Binder positions on the DUF4351 domain-containing protein from Nocardia

The antibody covers a patch of this target where two helices meet a short connecting loop, with a second loop and the start of another helix at the edge. The patch is greasy in the middle and ringed by positive charge, with exposed backbone where the helices end. No experiment stands behind this page: the structures and the effects on binding alike are model predictions.

Target: MTGADRLRAEGRVEGRVEGRAEGRVEGEAKVLIRQITRKFGIPSAQVADTVRSAGTAQLELWADRILTATTLDEIFAP
Starting antibody, heavy chain (HC) then light chain (LC): VH: QVQLVQSGAEVKKPGSSVKVSCKASGGSKSMYMVSWVRQAPGQGLEWMGGINLNFDTINYAQKFQGRVTITADESTSTAYMELSSLRSEDTAVYYCARTQRGIFGLAFWGQGTLVTVSS VL: DIVMTQSPDSLAVSLGERATINCKSSQSLYNEFVEDEALAWYQQKPGQPPKLLIYWASNRASGVPDRFSGSGSGTDFTLTISSLQAEDVAVYYCQQNVNHVSTFGQGTKVEIK

Modelled complex:
Amino acid sequence: MTGADRLRAEGRVEGRVEGRAEGRVEGEAKVLIRQITRKFGIPSAQVADTVRSAGTAQLELWADRILTATTLDEIFAP
Amino acid sequence: QVQLVQSGAEVKKPGSSVKVSCKASGGSKSMYMVSWVRQAPGQGLEWMGGINLNFDTINYAQKFQGRVTITADESTSTAYMELSSLRSEDTAVYYCARTQRGIFGLAFWGQGTLVTVSS
Amino acid sequence: DIVMTQSPDSLAVSLGERATINCKSSQSLYNEFVEDEALAWYQQKPGQPPKLLIYWASNRASGVPDRFSGSGSGTDFTLTISSLQAEDVAVYYCQQNVNHVSTFGQGTKVEIK
């Protein structure tokens, strides 16, 4: 495997890993929005945008909180 | 099982206002997500507006914008609808209704409040 | 506001026969957040508040007999009563709740022929 071949292979793997990470974050956001909608009703645009723009760590924190939360503030608190 | 109990029938003059209350008792007393629906005699159901305290949102049907005010008081498990500038065509039964979580439909209804507007 | 149009306005059906009520919306009722149709059906008898029959287009509410079924997607929806019973004489309404402003159809009166 030449140096150029290695760079191409690494680029393809990096692109696939990045695509899966983006897909996983998008999937986690969709699930959280569905849970919010079922529990609290159709969200405001602001809440939907907040969830859609969050990263994996934030989404996973909120997903844990929603299991027991009775208000949105309990979910989104710092 | 939750029950929604509305205030009693009212007779009003044109140009005045009416405020109807809706109190939850029994079961879950949450009034976070309440809709108001009216029905004129012999007519169909007409959605007036709704409140969702989870998102601090209040939305009204276009027809009632500017004349209707919907509020809720969590501490008393009571929702309110006030309709101003009453006309004879506002004569109707006014219902409050509440969503059940997960189904998104109006699963719980008050008994209705007849408001008669006459000169 | 989304316009909901029911057809027919009234319907007479023999006992034990199928009753079919259509509901058409001026816009799609697909809700992206739950990935389902935000359409409900109600039954109302004289002097009573409405009763929820169907939610999310096809799900029966608790205690609703299985002769009631809902179907459809997008803008076209149907309520079917597979074998009409005497107690099913009522006015039926569809309701959309796809966004924050809801609307009802004008109603369909179902009678026994």
């Amino acid at each position: 495997m030449t140096g150029a071949d290695r760079l191409r292979a690494e680029g393809r793997v990096e692109g696939r890993v990045e695509g899966r990470a983006e897909g996983r974050v998008e999937g986690e956001a969709k699930v959280l929005i569905r849970q919010i909608t079922r529990k609290f009703g159709i969200p405001s645009a602001q809440v939907a945008d907040t969830v859609r723009s969050a990263g994996t760590a934030q989404l996973e924190l909120w997903a844990d909180r929603i299991l027991t939360a009775t208000t949105l503030d309990e979910i989104f608190a710092p | 099982q939750v029950q929604l109990v509305q205030s009693g029938a009212e007779v009003k003059k044109p140009g005045s206002s009416v405020k109807v209350s809706c109190k939850a008792s029994g079961g879950s007393k949450s009034m976070y997500m309440v809709s108001w629906v009216r029905q004129a005699p012999g007519q169909g159901l007409e959605w007036m507006g709704g409140i969702n305290l989870n998102f601090d949102t209040i939305n009204y049907a276009q027809k009632f914008q500017g004349r209707v005010t919907i509020t809720a008081d969590e501490s008393t498990s009571t929702a309110y609808m006030e309709l101003s500038s009453l006309r004879s065509e506002d004569t109707a039964v006014y219902y409050c209704a509440r969503t059940q979580r997960g189904i998104f439909g109006l699963a719980f209804w008050g008994q209705g409040t007849l408001v008669t507007v006459s000169s | 506001d989304i316009v909901m149009t029911q057809s027919p306005d009234s319907l007479a059906v023999s006992l034990g026969e199928r009753a079919t009520i259509n509901c058409k919306s001026s816009q799609s009722l697909y809700n992206e957040f739950v990935e389902d149709e935000a359409l409900a059906w109600y039954q109302q008898k004289p002097g009573q508040p409405p009763k929820l029959l169907i939610y999310w287009a096809s799900n029966r509410a608790s205690g609703v007999p299985d002769r009631f079924s809902g179907s459809g997607s997008g803008t076209d929806f149907t309520l079917t009563i597979s074998s009409l019973q005497a107690e099913d004489v009522a006015v039926y309404y569809c309701q959309q709740n796809v966004n924050h402003v809801s609307t009802f159809g004008q109603g369909t009166k179902v009678e026994i022929k």

Numbering is sequential along each chain, not an antibody scheme. Residues without HC or LC are the target's. In the starting model, HC F55 in CDR-H2 lay across the greasy centre: I36, F40, G41, I42, P43, V47 and L72. Beside it, HC N52 and N54 hydrogen-bonded to the backbone of F40, and HC M33 packed on the F40 ring. CDR-H3 ran along R38, K39, G41 and I42. On the other side, LC F33 sat against I33, T37, I42, P43 and A48, while LC E35 paired with the positive K30 and R34.

The first mutant was HC G102->Y/LC V34->Y. In the template, HC G102 in CDR-H3 made a backbone-to-backbone hydrogen bond with R38, and LC V34 in CDR-L1 packed on R34 and T37. Applied to the template, the pair was predicted to disfavor binding strongly, so the template was kept. Neither tyrosine settled into a reliable position in the model. Both are much larger than what they replaced, and crowding is a possible reason.

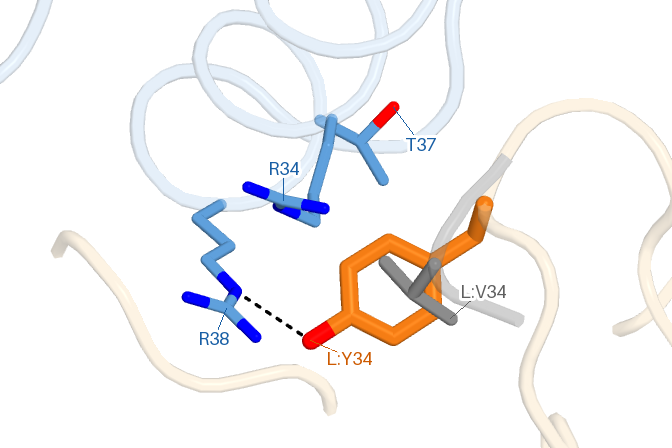
Close-up of LC V34->Y near target R34, T37 and R38, with the old side chain gray, the new one orange and the target blue. In every panel, a dashed line is a polar contact in that particular model; the discussion ignores those that don't recur across predictions.

The next mutant was HC F104->L/LC F33->Y. HC F104 in CDR-H3 packed on G41 and I42, and LC F33 in CDR-L1 filled the pocket formed by I33, T37, I42, P43 and A48. Were the binder to take on both changes, the predicted result would be no real change in binding, and the template stayed. L104 made only light contact with T37 and G41, while Y33 kept every contact of the phenylalanine, probably because it kept the aromatic ring.

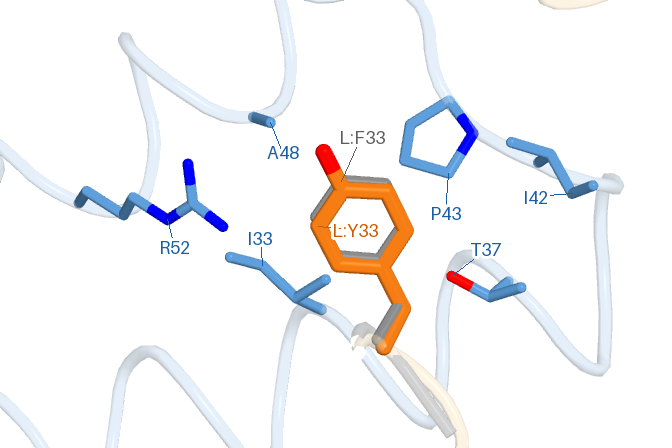
Close-up of LC F33->Y with target I33, T37, I42, P43, A48 and R52.

HC F55->R/HC R101->Q changed the central CDR-H2 phenylalanine together with HC R101, a CDR-H3 residue lying along K39. The pair was evaluated for its effect on binding to the target, and the predicted call was unfavorable by a wide margin. The template was unchanged. The model could not place either new side chain with confidence. A charged arginine is likely a poor match for the greasy surface under position 55.

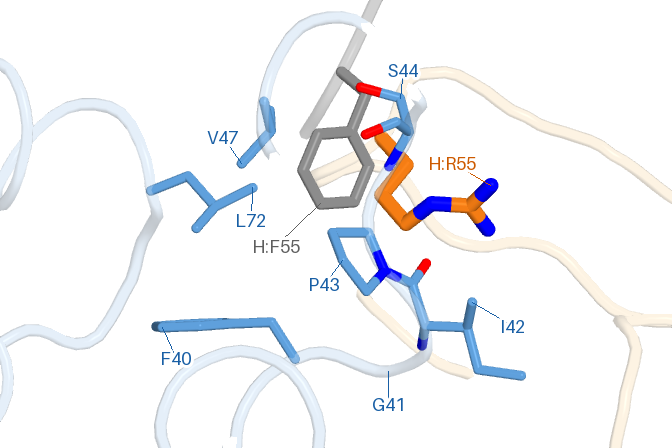
Close-up of HC F55->R with target F40, G41, I42, P43, S44, V47 and L72.

HC M33->H/LC V34->W came next. HC M33 in CDR-H1 packed on F40, and LC V34 touched R34 and T37. Binding of the antibody to the target, given these two changes, was predicted to drop sharply, and the template was retained. Neither new residue had a trustworthy position. Tryptophan is far bulkier than valine, which may be the trouble at LC 34, but the pair does not separate it from the histidine.

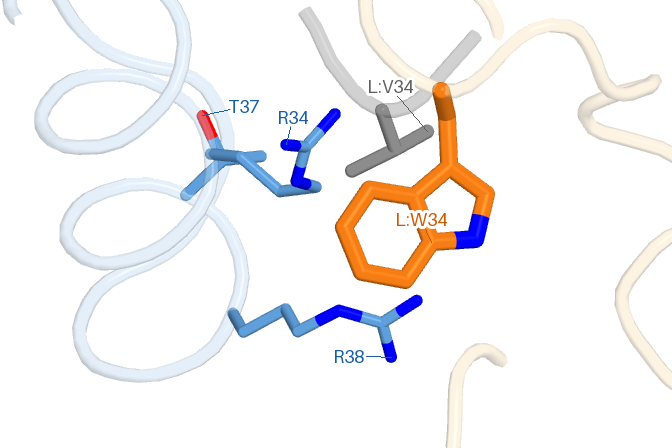
Close-up of LC V34->W laid onto the earlier design's pose, with target R34, T37 and R38.

HC F55->Q/HC R101->F returned to the same two heavy-chain positions: the phenylalanine over the greasy centre and the arginine on K39. Placed in the template, the pair was predicted to shift binding unfavorably, a plain loss, and was not carried forward. The modelled positions were again too uncertain to read contacts from. Glutamine is polar and lacks a ring, so it probably replaces F55 poorly on this surface.

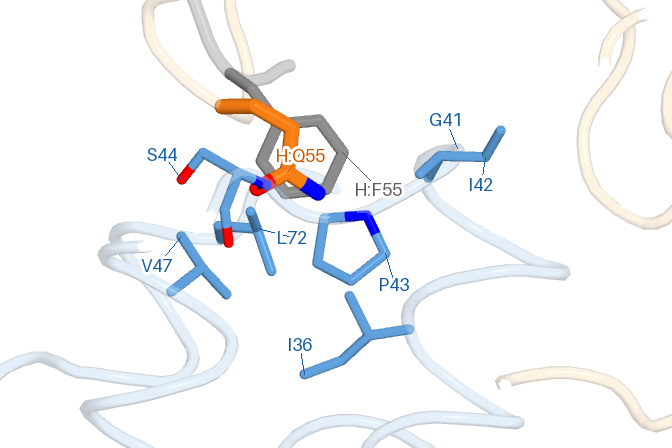
Close-up of HC F55->Q with target I36, G41, I42, P43, S44, V47 and L72.

HC R101->H/LC F33->W changed the arginine packed on K39 and the phenylalanine in the I33, T37, I42, P43 and A48 pocket. Applied to the template, the changes were predicted to be neutral for binding, and the template stood. H101 still packed on K39. W33 held I33, P43 and A48, gained R52, and lost T37 and I42. Keeping an aromatic side chain at LC 33 may explain why so little changed.

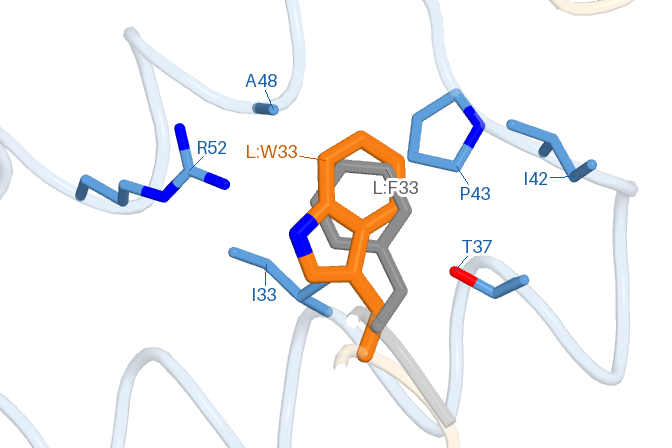
Close-up of LC F33->W with target I33, T37, I42, P43, A48 and R52.

HC R101->Q/LC E35->Q took the charge off two residues: the arginine on K39, and the CDR-L1 glutamate that formed salt bridges with K30 and R34. Were the binder to take on both, the predicted result would be binding at about the same level. The template did not change. Q101 packed on K39 and gained a hydrogen bond to the backbone of T70, while Q35 only grazed K30 and R34. The new bond may have offset the lost charge pairing.

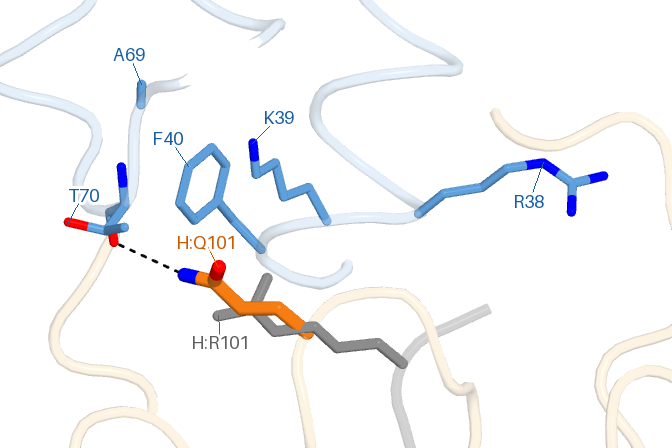
Close-up of HC R101->Q with target R38, K39, F40, A69 and T70.

HC R101->F/LC N97->V paired the K39-facing arginine with LC N97, a CDR-L3 residue at the margin that made slight contact with I42. The pair was evaluated for its effect on binding, and the predicted call was neutral, leaving the template in place. F101 packed on K39, F40 and T70, and V97 stayed marginal. Elsewhere, the hydrogen bonds of HC N54 and HC G102 and the LC E35 pairing with R34 disappeared from the model. The added greasy contact perhaps made up for them.

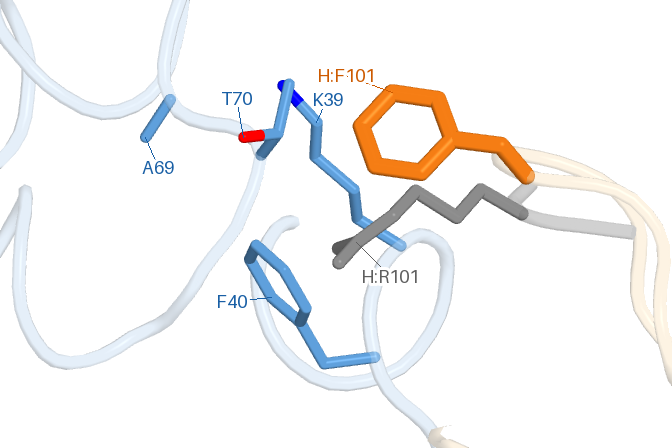
Close-up of HC R101->F, with the old binder laid onto the new pose and target K39, F40, A69 and T70 drawn.

HC G102->Y/LC F33->I changed the glycine bonded through its backbone to R38, and the phenylalanine in the light-chain pocket. Binding of the antibody to the target, given both, was predicted to stay about level, so the template was kept. Y102 preserved the backbone bond and packed on R38 and K39. I33 held only I33 and T37 by packing, though its own backbone bonded to R34. The tyrosine's extra contact may have compensated for the lost ring. This result also puts more suspicion on LC V34->Y than on HC G102->Y for the large loss in the first mutant.

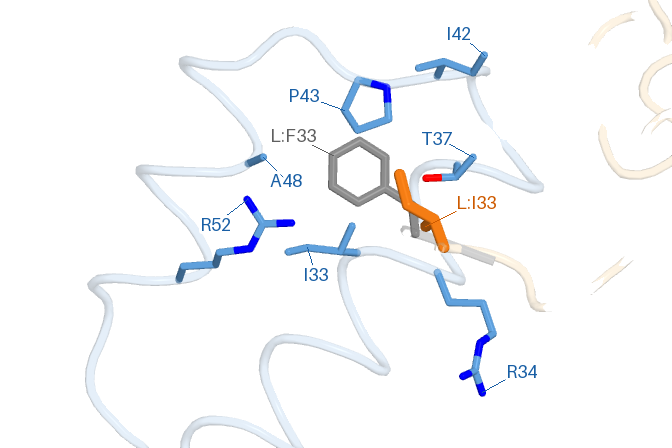
Close-up of LC F33->I with target I33, R34, T37, I42, P43, A48 and R52.

HC N54->M/LC H100->Y changed the CDR-H2 asparagine that both packed on F40 and bonded to its backbone, and the CDR-L3 histidine on I42. Placed in the template, the pair was predicted to shift binding unfavorably, a plain loss, and the template stayed. M54 spread over F40, T71 and L72, and Y100 added a hydrogen bond to the backbone of P43. Methionine's side chain cannot make the hydrogen bond that asparagine made, which may have outweighed these gains.

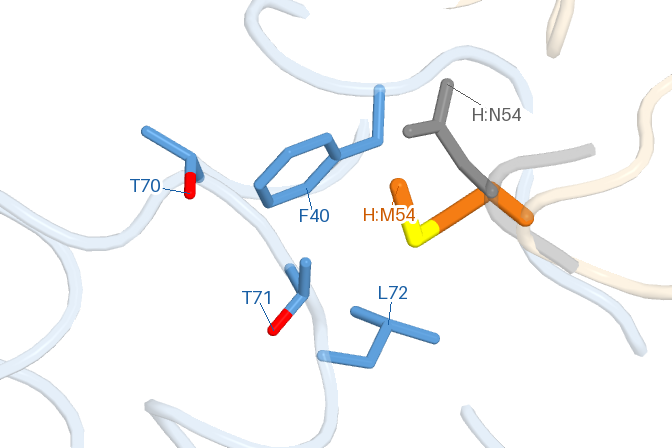
Close-up of HC N54->M with target F40, T70, T71 and L72.

HC N52->G/HC F104->D removed the other CDR-H2 asparagine bonded to the F40 backbone and put an acid where HC F104 packed on G41 and I42. Applied to the template, the pair was predicted to disfavor binding heavily, and it was dropped. No dependable position emerged for either residue. Glycine has no side chain to bond with, and a negative charge suits greasy I42 poorly; either could account for the loss.

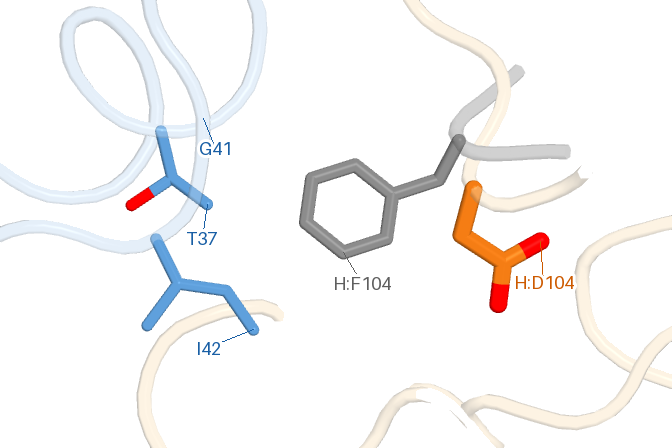
Close-up of HC F104->D laid onto the earlier design's pose, with target T37, G41 and I42.

LC N31->L/LC E35->G changed two CDR-L1 residues, one lightly touching I42 and the other paired with K30 and R34. Were the binder to take on both, the predicted result would be a plain loss of binding. The template was unaltered. L31 now packed on I42, but G35 had no lasting contact with the target, and LC F33 lost T37. Removing the acidic side chain beside two positive residues is the likelier cause.

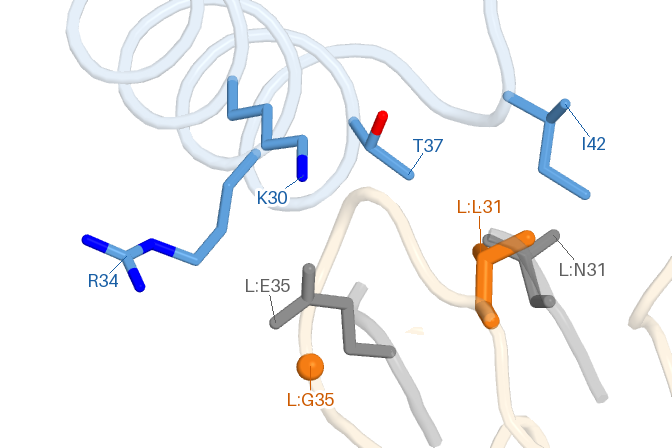
Close-up of LC N31->L and LC E35->G with target K30, R34, T37 and I42.

LC F33->Y/LC V34->L changed the pocket-filling phenylalanine and its neighbour, the valine on R34 and T37. The pair was evaluated for its effect on binding, and the predicted call was favorable. Both changes were carried forward in a new template. Y33 kept the phenylalanine's contacts and added a hydrogen bond to R52, which may have helped. L34 touched R34, T37 and R38 only lightly, so the contacts do not show what it contributed.

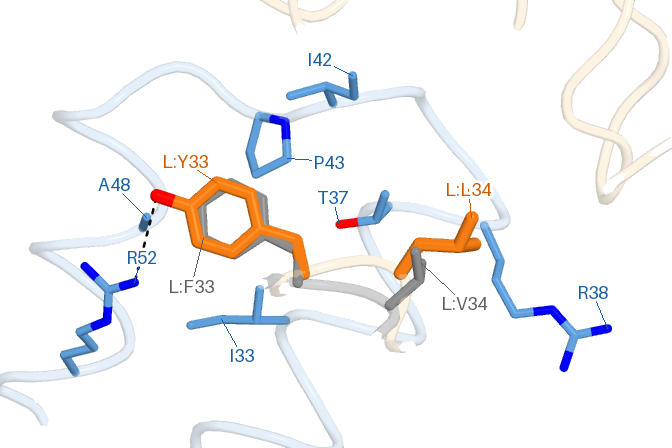
Close-up of LC F33->Y and LC V34->L with target I33, T37, R38, I42, P43, A48 and R52.

On this template, HC N54->F/HC F55->Y changed the asparagine bonded to the F40 backbone and the phenylalanine across the greasy centre, which now also reached S44. Binding of the antibody to the target, given both, was predicted to drop plainly, and the template was kept. F54 packed on F40, T70, T71 and L72. Y55 bonded to the backbone of G41 but lost S44 and V47. As with methionine, phenylalanine at HC 54 cannot replace the asparagine's hydrogen bond, a plausible cost.

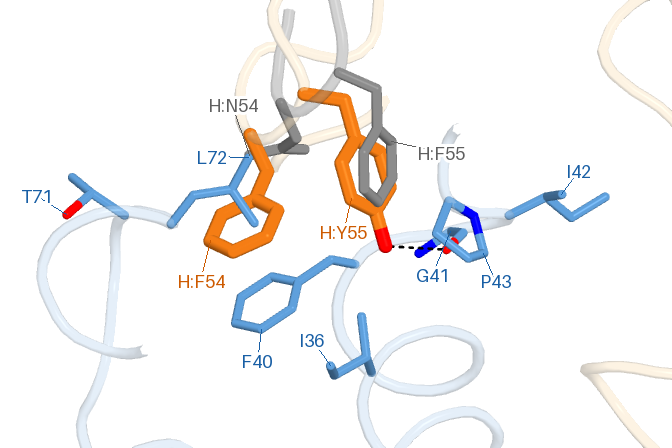
Close-up of HC N54->F and HC F55->Y with target I36, F40, G41, I42, P43, T71 and L72.

HC F104->L/LC H100->N changed the CDR-H3 phenylalanine on T37, G41 and I42, and the CDR-L3 histidine on I42. Placed in the template, the pair was predicted to shift binding favorably, and both changes joined the template. L104 kept only T37. N100 packed on I42 and also bonded to its backbone, while LC N31 gained I42 and LC Y33 lost it. The new polar bond is a reasonable explanation, though the two changes were not separated on this template.

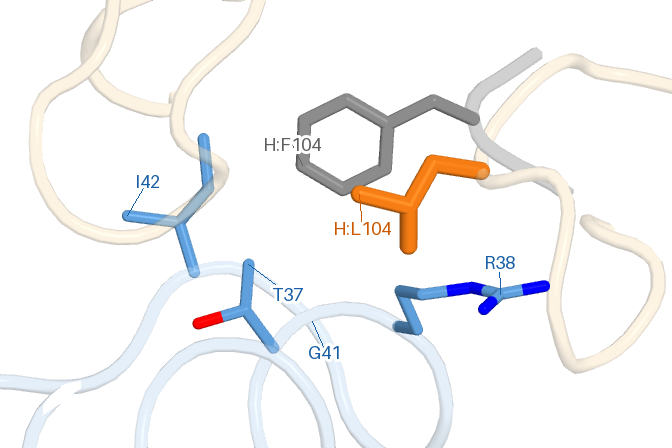
Close-up of HC F104->L with target T37, R38, G41 and I42.

LC N31->Q/LC L34->V lengthened the asparagine packed on I42 and shortened the leucine packed on T37, restoring the starting valine. Applied to the updated template, the pair was predicted to disfavor binding strongly, and the template held. The model gave no firm position for either residue. Both changes are small and keep the polar or greasy character, so the contacts do not explain so large a loss.

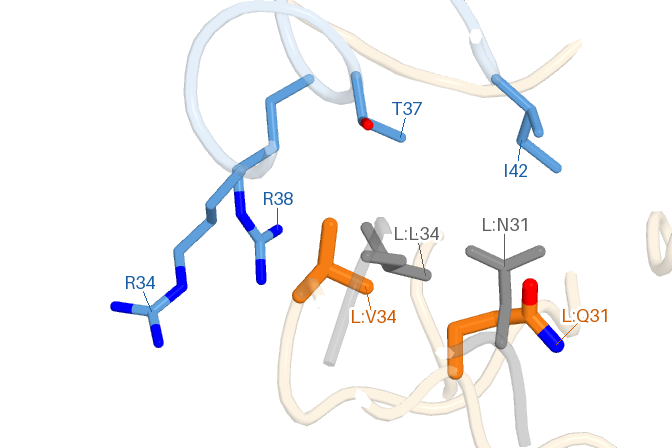
Close-up of LC N31->Q and LC L34->V with target R34, T37, R38 and I42.

HC R101->G/LC L34->Y changed the arginine, which packed on K39 and bonded to its backbone despite the like charge nearby, and the leucine on T37. Were the binder to take on both, the predicted result would be a large loss of binding, and the template stayed. G101 barely met R38 and K39. Y34 packed on T37 and R38, while HC L104 lost T37. Glycine gave up the arginine's side-chain contacts, and the bulky ring at LC 34 may have displaced a neighbour.

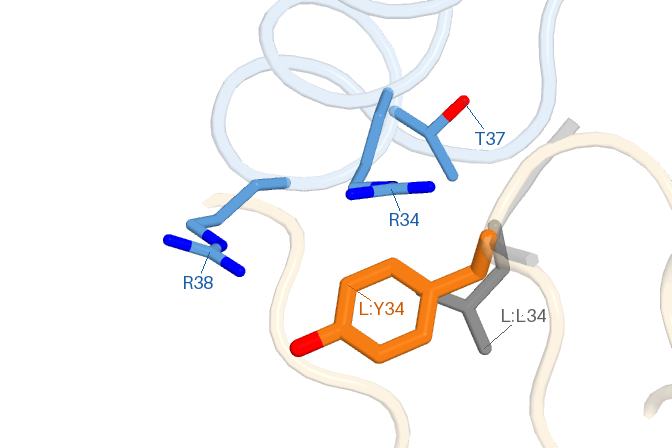
Close-up of LC L34->Y with target R34, T37 and R38.

The best design overall was therefore the start with LC F33->Y, LC V34->L, HC F104->L and LC H100->N. It was predicted to bind far better than the start, with a modelled interface of moderate confidence. That model also showed LC E32 paired with R52 and LC W56 packed on R38.

Best design, HC then LC: VH: QVQLVQSGAEVKKPGSSVKVSCKASGGSKSMYMVSWVRQAPGQGLEWMGGINLNFDTINYAQKFQGRVTITADESTSTAYMELSSLRSEDTAVYYCARTQRGILGLAFWGQGTLVTVSS VL: DIVMTQSPDSLAVSLGERATINCKSSQSLYNEYLEDEALAWYQQKPGQPPKLLIYWASNRASGVPDRFSGSGSGTDFTLTISSLQAEDVAVYYCQQNVNNVSTFGQGTKVEIK

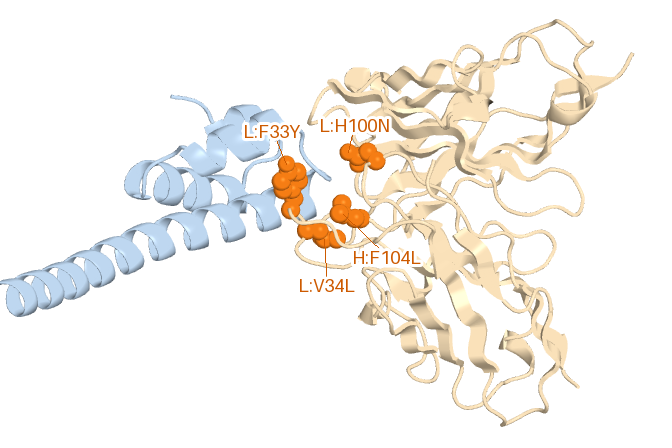
The whole final complex, with the target pale blue, the binder pale orange and the side chains that differ from the start as orange spheres.

For this target, the predictions favor a broad aromatic side chain at HC 55 over the greasy centre. Arginine, glutamine and tyrosine there all came with losses, though each had a partner change. At HC 54 they favor asparagine, which bonds to the F40 backbone; the greasy replacements brought more packing but weaker predicted binding. HC N52 makes a similar bond and looks worth keeping, on the evidence of one paired change.

On the light chain, an aromatic residue at position 33 suits the I33, P43 and A48 pocket, and tyrosine is in the best design. Isoleucine was tolerated alongside HC G102->Y. Position 34 appears to want a modest greasy residue, with leucine in the best design; tyrosine and tryptophan came with large losses. An acid at LC 35 fits the positive K30 and R34. Glutamine passed in one pairing, but glycine did not. At LC 100, asparagine bonding to the I42 backbone is favored over histidine, with some doubt because HC F104->L came with it.

CDR-H3 is more forgiving. HC 101 accepted glutamine, histidine and phenylalanine in some pairings, so a side chain that can lie along K39 seems to matter more than its charge, while glycine is a risk. HC 104 tolerated leucine, but an acid there is best avoided. Overall, the predictions favor greasy contact at the centre, side-chain hydrogen bonds to the exposed backbone of F40 and I42, and negative charge near K30, R34 and R52. They speak against charge over the greasy centre and large rings at LC 34.